# Binding the CRISPR-associated endoribonuclease Cas2 with a minibinder

Target, Cas2 from Alphaproteobacteria: MALFVISYDLHNQRDYPRIWQRLEELGAAKLLESLWLLDINNSTTEVRDHLKSYIDQDDSLAVIELKQGSMWATVRAMPNGINWLKQHLRS

Starting binder, 86 residues: EKLYTIRKLGDNLVIILKPAKTKEERKKAVKEAFEEAEKIAGIKISKKIFDLLVKYGGSLSFDLKNKDKPKVWIYYDNKLKKVENN

Backbone model:
Amino acid sequence: MALFVISYDLHNQRDYPRIWQRLEELGAAKLLESLWLLDINNSTTEVRDHLKSYIDQDDSLAVIELKQGSMWATVRAMPNGINWLKQHLRS
Amino acid sequence: EKLYTIRKLGDNLVIILKPAKTKEERKKAVKEAFEEAEKIAGIKISKKIFDLLVKYGGSLSFDLKNKDKPKVWIYYDNKLKKVENN
């Protein structure tokens, strides 16, 4: 139903961050190292409130809803994220 | 082979069900998952949440920062739903 861009800024460098693991469990697609794309039937604030639990208290998180028909362009982005964009946002 | 996975992600406990062939298999998997999760987290999970997970499948996440009032989400049919552990 709703489409989101999700990005975070993590102070602690972990091999497999908690938010990384949770986004995978929710079926999100990684586009860049800290930027993910998600299709989920929730409001922006619900997504933020849920994902907030998976970062440290000094970390940052942004959740931005994409509109249908949003344009996109990438350079050397990750394949799963590019495939997500093609599938959900017509080129 | 277990029909569930439990993961502890910081203060979060996540239970993910694997597909079951029957509702009876799912119910058994949920029962086993809850017994393990309650031991790991030192909490009691409500019958309401048990029944929801048996009915819908999917996954549960518990934010255990406050164990007396955990924040609980169930995820199924591509939607997160907040639930109370009463």
């Amino acid at each position: 139903m709703a489409l989101f861009v999700i990005s975070y800024d993590l102070h602690n460098q972990r091999d497999y961050p908690r938010i990384w693991q949770r986004l995978e469990e929710l079926g999100a697609a990684k586009l860049l190292e800290s930027l993910w794309l998600l299709d989920i039937n929730n409001s922006t604030t619900e997504v933020r409130d849920h994902l907030k639990s998976y970062i440290d208290q000094d970390d940052s998180l942004a959740v931005i809803e994409l509109k249908q028909g949003s344009m996109w362009a990438t350079v050397r982005a990750m394949p799963n994220g590019i495939n997500w964009l093609k599938q959900h946002l017509r080129s | 082979e277990k029909l569930y996975t439990i993961r502890k992600l910081g203060d979060n406990l996540v239970i993910i069900l694997k597909p079951a062939k029957t509702k009876e298999e799912r119910k058994k998997a949920v029962k086993e998952a809850f017994e393990e999760a309650e031991k790991i987290a030192g909490i009691k999970i409500s019958k309401k949440i048990f029944d929801l997970l048996v009915k819908y499948g999917g996954s549960l996440s518990f934010d255990l920062k406050n164990k007396d009032k955990p924040k609980v989400w169930i995820y199924y049919d591509n939607k997160l739903k907040k639930v109370e552990n009463n």

The binder's strands face a site formed by the target's helical residues Arg18, Gln21, Arg22, Glu25, Leu26, Glu46, Asp49, His50, Ser53 and Tyr54, together with its strand and loop from Asp39 to Asn42. All structures and binding changes here are computed, not measured. Each step mutates the running best, initially the starting binder, and is compared with it.

## Step 1. Lys79→Asp/Leu80→Glu

In the binder's fifth strand, Lys79 rests against target Asn41, while Leu80 contacts target Leu26, Ile40 and His50 and hydrogen-bonds through its backbone to Asn42. The mutations make predicted binding far weaker, leaving no reliable pose. Burying a carboxylate among hydrophobic side chains is a plausible cause, although Asp79 may contribute.

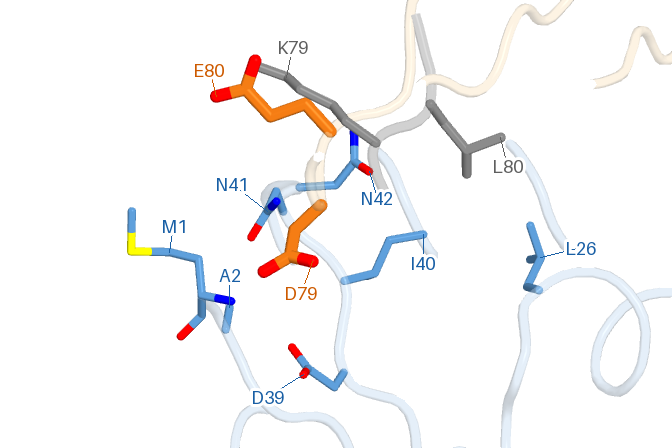
Leu80→Glu/Lys79→Asp overlaid on the earlier pose near target Leu26, Ile40 and Asn41, with old side chains gray, new ones orange and target residues blue. In every panel, a dashed line is a polar contact in that particular model; some don't hold up in repeat predictions, and the text doesn't count them.

## Step 2. Thr5→Lys

Thr5, in the first strand, has no persistent target contact. The prediction for Thr5→Lys is essentially unchanged binding. Lysine finds no partner either, and the starting binder stays.

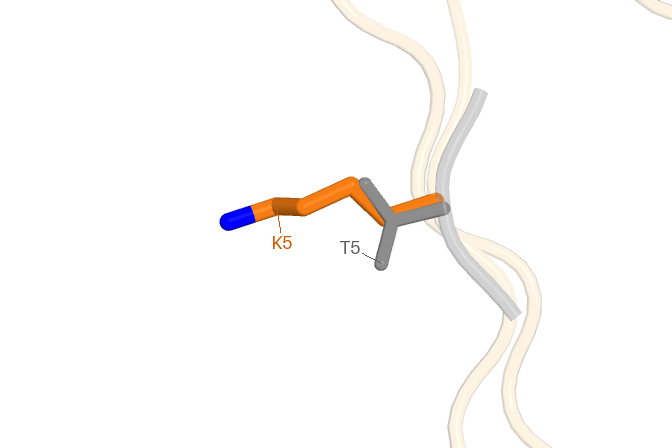
Thr5→Lys, with no target residue near enough to draw.

## Step 3. Arg7→His/Leu80→Thr

First-strand Arg7 forms a salt bridge with target Glu25, and Leu80 lies against the target's Leu26–Ile40 patch. With these mutations, the modelled complex weakens greatly and has no dependable pose. Histidine is usually uncharged and threonine offers less hydrophobic surface, so either could be responsible.

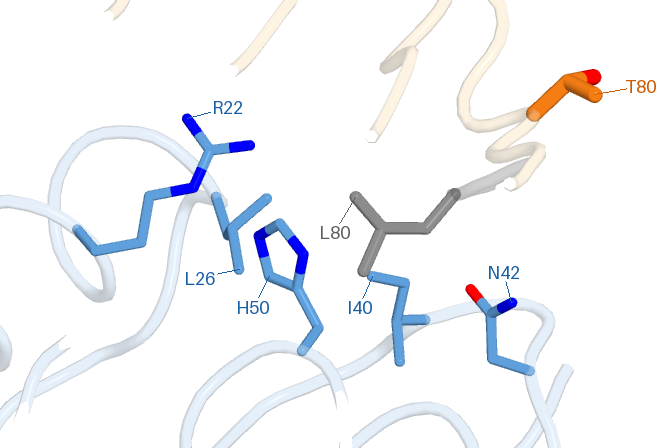
Leu80→Thr overlaid on the earlier pose near target Leu26, Ile40 and His50.

## Step 4. Asn78→Gln

Loop residue Asn78 touches target Ile40 and hydrogen-bonds to the backbone of target Asp39 and to Asn41. Under Asn78→Gln, predicted binding is worse. Glutamine keeps the Asp39 bond and reaches target Met1, but loses Ile40 and part of the bonding to Asn41. The longer side chain apparently fits less snugly.

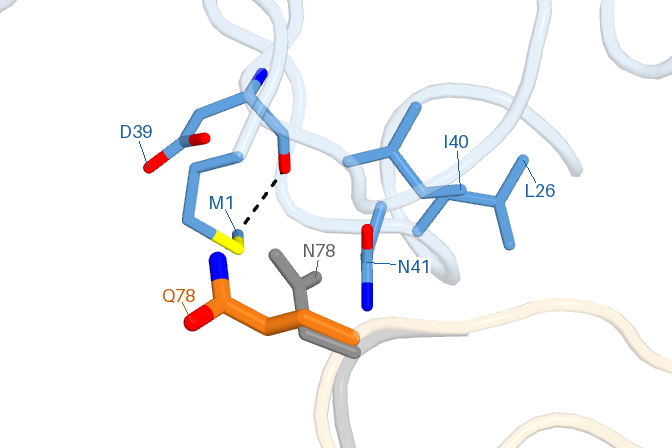
Asn78→Gln beside target Met1, Asp39, Ile40 and Asn41.

## Step 5. Arg7→Ala/Leu9→Ala/Asn12→Gly/Asp63→Glu

Arg7 pairs with target Glu25, and Leu9 contacts target Arg18, Gln21 and Tyr54. Asn12 and Asp63 both hydrogen-bond to target Ser53, with Asn12 also touching Tyr54. Incorporating these mutations is expected to reduce affinity sharply. Glu63 retains Ser53, but Ala7 only grazes Gln21, Ala9 keeps just Tyr54, and Gly12 loses contact. The combined loss of surface probably matters.

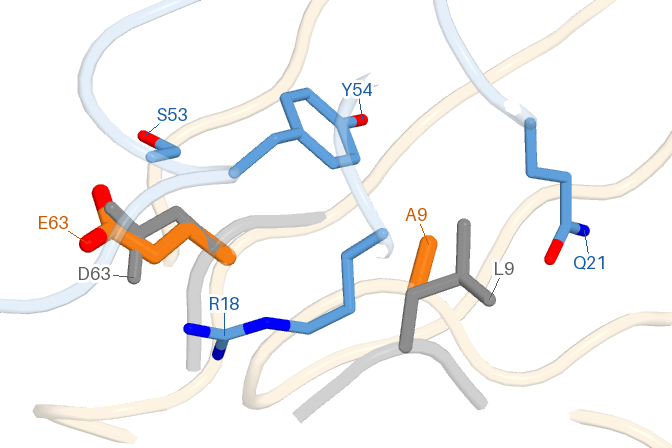
Leu9→Ala and Asp63→Glu near target Arg18, Gln21, Ser53 and Tyr54.

## Step 6. Trp73→Arg

Fourth-strand Trp73 lies against target Asp49 and His50, hydrogen-bonding to the latter. Trp73→Arg makes predicted binding weaker. Arginine keeps only the packing against His50, while binder Asn78 trades its contact with target Ile40 for another bond to Asp39. A flexible cation seems a poor substitute for the broad indole ring, even beside acidic residues.

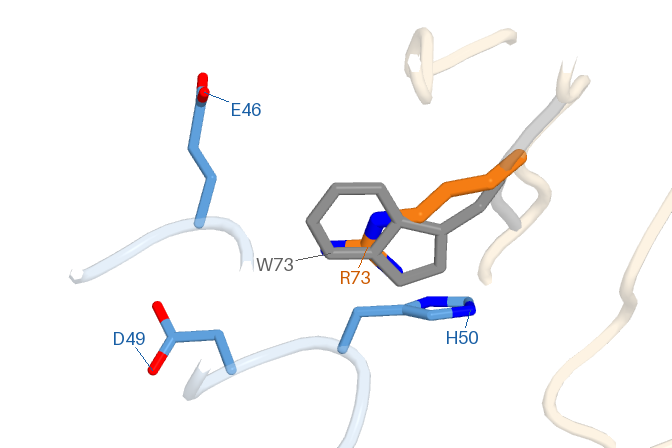
Trp73→Arg beside target Glu46, Asp49 and His50.

## Step 7. Gly10→Asp/Asn78→Phe

Gly10, in a loop, only brushes target Arg18, while Asn78 engages the target's Asp39–Asn41 segment. Here the predicted result is little change. Asp10 forms salt bridges with target Arg14 and Arg18. Phe78 reaches target Met1 and keeps a backbone bond to Asn41, but gives up Asp39 and Ile40. Gains and losses may cancel, and neither mutation is retained.

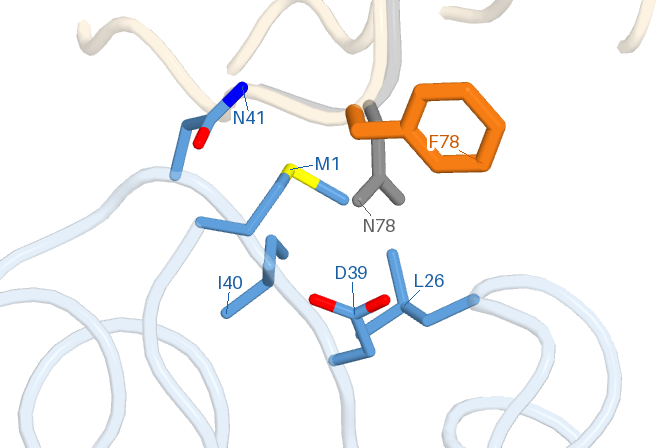
Asn78→Phe beside target Met1, Asp39, Ile40 and Asn41.

## Step 8. Tyr75→Ala

Fourth-strand Tyr75 covers target Leu26 and Ile40 and hydrogen-bonds to the Leu26 backbone. Owing to Tyr75→Ala, the modelled complex weakens. Alanine merely skims target Arg22, suggesting that tyrosine's hydrophobic ring and polar tip suit this patch.

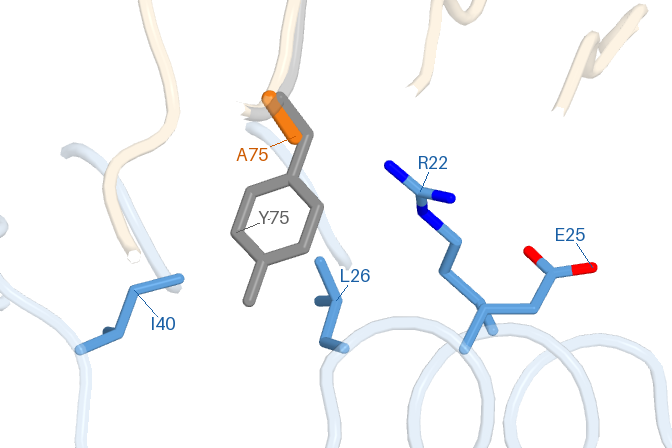
Tyr75→Ala near target Arg22, Leu26 and Ile40.

## Step 9. Asn12→Thr

Second-strand Asn12 touches target Ser53 and Tyr54 and hydrogen-bonds to the Ser53 backbone. Under Asn12→Thr, predicted binding is better, and the variant becomes the running best. Threonine keeps only Tyr54, binder Leu9 loses target Gln21 and Tyr54, and binder Lys65 approaches the like-charged target Arg18. These contacts do not explain the gain, though threonine's preference for strands may help.

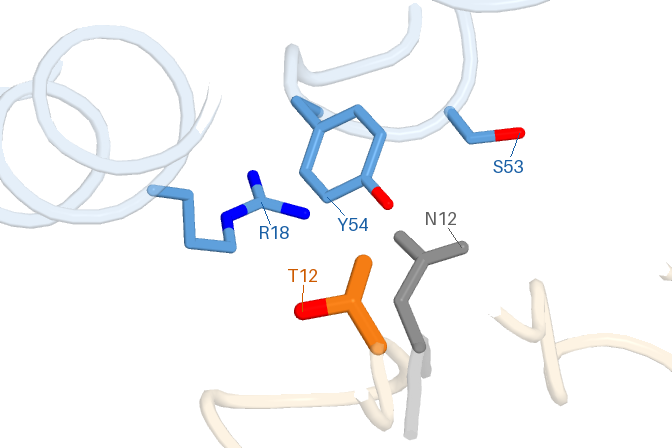
Asn12→Thr near target Arg18, Ser53 and Tyr54.

## Step 10. Arg7→Met/Leu9→Phe/Asp63→His/Asn78→Asp

Arg7 now contacts target Gln21 and Glu25, and Leu9 touches target Pro17 and Arg18. Asp63 bonds to target Ser53, and Asn78 to target Asp39 and Asn41. Incorporating these mutations is predicted to cut affinity severely, and no trustworthy pose emerges. Several polar contacts are disturbed together, so the cause cannot be isolated.

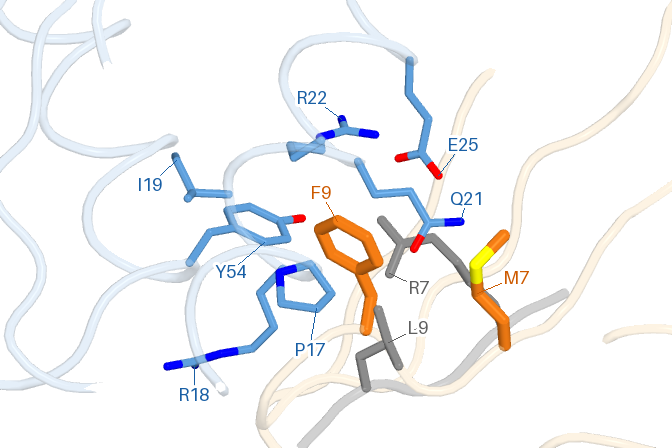
Leu9→Phe and Arg7→Met overlaid on the earlier pose near target Pro17, Arg18, Gln21 and Glu25.

## Step 11. Arg7→Asp

Arg7 leans on target Gln21 and pairs with Glu25. Arg7→Asp makes predicted binding about the same, and is not kept. Aspartate sits near the like-charged Glu25 but hydrogen-bonds to Gln21. Binder Leu9 regains target Gln21 and Tyr54, and binder Lys65 leaves target Arg18, which may offset the lost salt bridge.

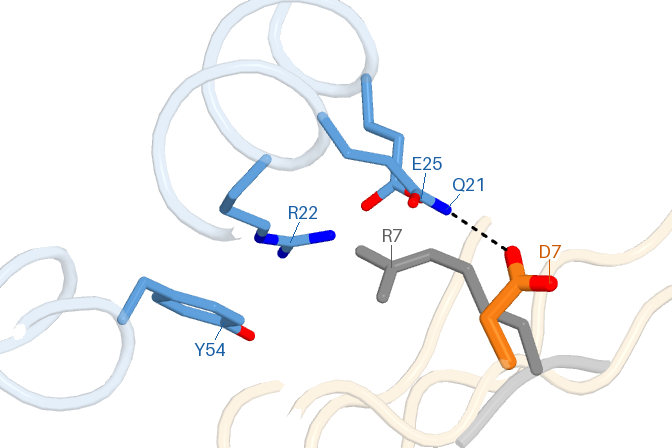
Arg7→Asp beside target Gln21 and Glu25.

## Step 12. Leu9→Glu/Val14→Thr/Ile16→Val/Lys79→Arg

Leu9 contacts target Pro17 and Arg18, and Lys79 touches target Asn41. In the second strand, Val14 grazes target Arg22, Glu25 and Tyr54, and Ile16 meets target Glu25. The prediction is enhanced binding, and all four mutations carry forward.

Glu9 rests on Arg18, Val16 keeps Glu25, Thr14 hydrogen-bonds to Tyr54, and Arg79 bonds to the Asn41 backbone. Binder Thr12, Ser59 and Ser61 gain hydrogen bonds to target Ser53, Arg22 and Tyr54 respectively, while binder Asp63 releases Ser53. This richer polar network probably helps, but no single mutation can be credited.

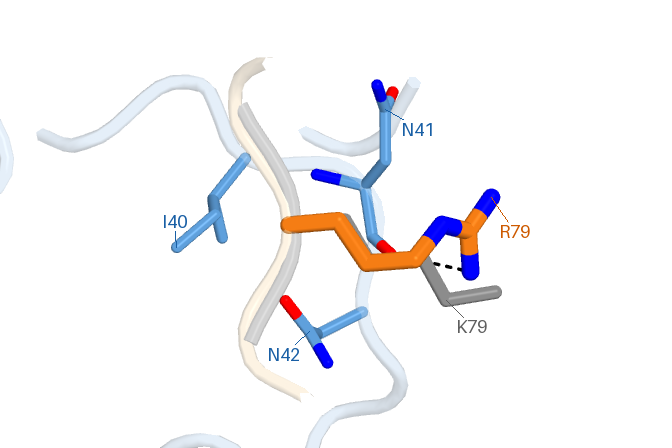
Lys79→Arg beside target Ile40, Asn41 and Asn42.

## Step 13. Val16→Ala/Ile40→Leu

Val16 touches target Glu25, whereas the binder's own Ile40, in its first helix, has no lasting target contact. Owing to this pair, the modelled complex strengthens, giving a new running best. Ala16 still meets Glu25 and Leu40 stays out of the interface, so the contacts leave the improvement unexplained.

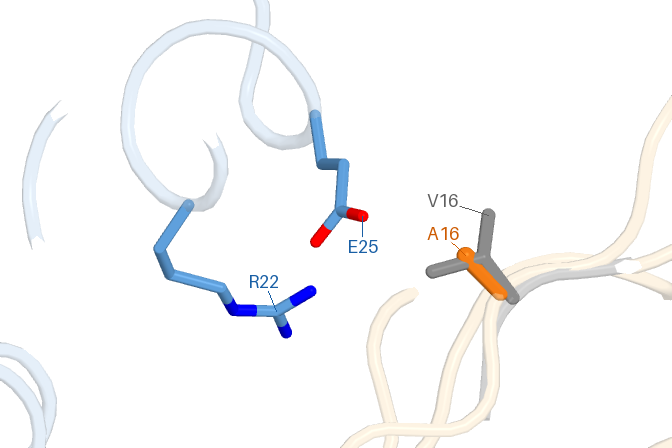
Val16→Ala near target Arg22 and Glu25.

## Step 14. Ile6→Val/Ser61→Asp

First-strand Ile6 makes no regular target contact, while third-strand Ser61 hydrogen-bonds to target Tyr54. Under these mutations, predicted binding is much worse. Val6 remains uninvolved, but Asp61 exchanges the Tyr54 bond for contact with target His50, and binder Trp73 loses target Glu46 and Asp49. A charge in this close space is the likelier cause, though it is not tested alone.

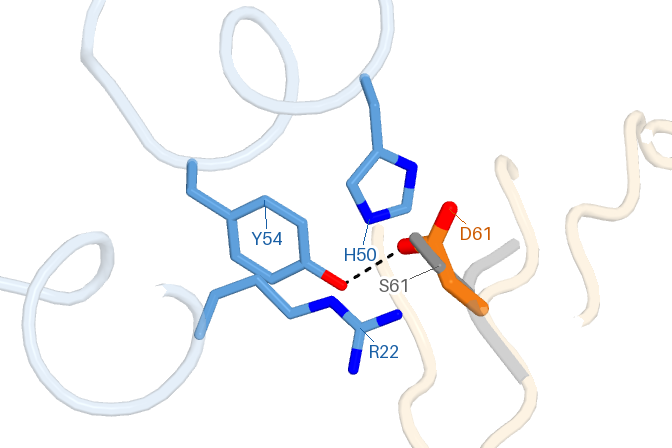
Ser61→Asp near target Arg22, His50 and Tyr54.

## Step 15. Arg7→Ser

Arg7 still engages target Gln21 and Glu25. Incorporating Arg7→Ser is expected to reduce affinity. Serine holds neither, and binder Trp73 loses target Asp49, although binder Glu9 gains salt bridges to target Arg14 and Arg18. Since aspartate was tolerated in an earlier background, keeping some contact here may matter more than positive charge.

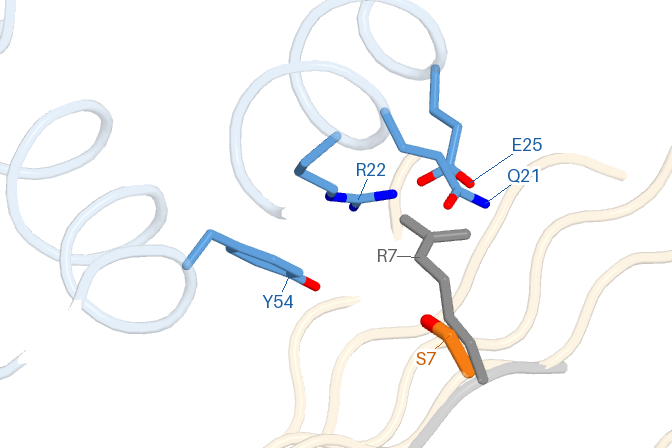
Arg7→Ser near target Gln21 and Glu25.

## Step 16. Ser61→Val

Ser61 hydrogen-bonds to target Tyr54. Ser61→Val makes predicted binding weaker. Valine nestles against target His50 and Tyr54 but has no hydroxyl, and binder Asn78 loses a backbone bond to target Asn41. Like aspartate, it forfeits the Tyr54 bond, suggesting that a small hydroxyl side chain fits best.

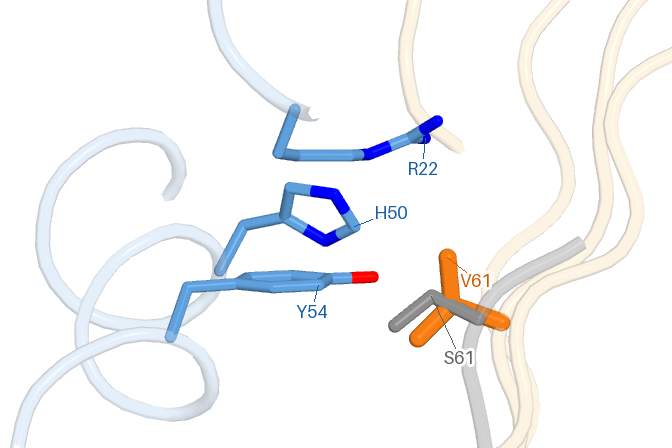
Ser61→Val beside target His50 and Tyr54.

## Step 17. Trp73→Lys

Trp73 spans target Glu46, Asp49 and His50. The prediction for Trp73→Lys is greatly reduced binding, with no credible pose. As with arginine, complementary charge apparently cannot replace the ring's flat surface.

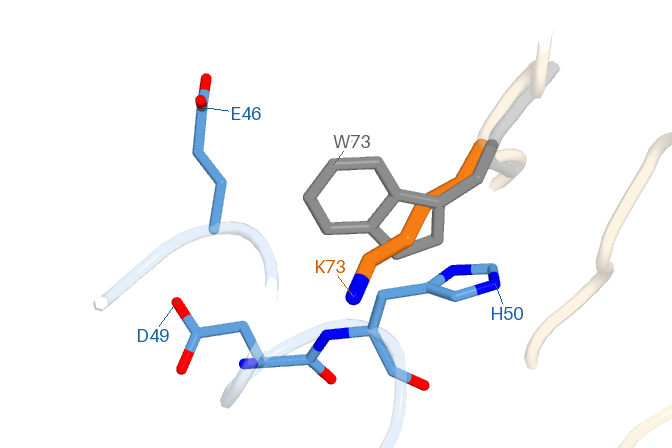
Trp73→Lys overlaid on the earlier pose near target Glu46, Asp49 and His50.

## What the target asks of a binder

The best design is that of step 13: EKLYTIRKEGDTLTIALKPAKTKEERKKAVKEAFEEAEKLAGIKISKKIFDLLVKYGGSLSFDLKNKDKPKVWIYYDNRLKKVENN

It differs from the start by Leu9→Glu/Asn12→Thr/Val14→Thr/Ile16→Ala/Ile40→Leu/Lys79→Arg. Its predicted binding is far better, and its interface is modelled with confidence.

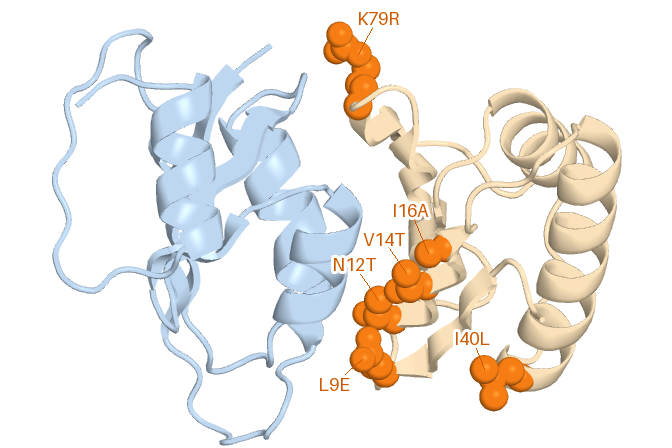
The final complex, with the target pale blue, the binder pale orange and mutated side chains as orange spheres.

The predictions favor aromatic anchors: binder Trp73 across target Glu46, Asp49 and His50, and binder Tyr75 over target Leu26 and Ile40. Beside them, binder Asn78, Arg79 and Leu80 follow the target's Asp39–Asn42 segment with backbone hydrogen bonds. Asparagine outperforms glutamine at 78, and hydrophobic leucine appears preferable at 80, although it was never changed alone.

Along the target's helices, they favor small hydroxyl side chains: binder Thr12, Thr14 and Ser61 around target Ser53 and Tyr54, and binder Ser59 at target Arg22. Binder position 7 seems to need a side chain that engages target Gln21 or Glu25, while alanine suffices at 16.

The predictions argue against cations at 73, truncation at 75, serine at 7, valine at 61 and, less certainly, acids at 61 or 80. Extra salt bridges to target Arg14 and Arg18 bring no net predicted gain when other contacts are lost.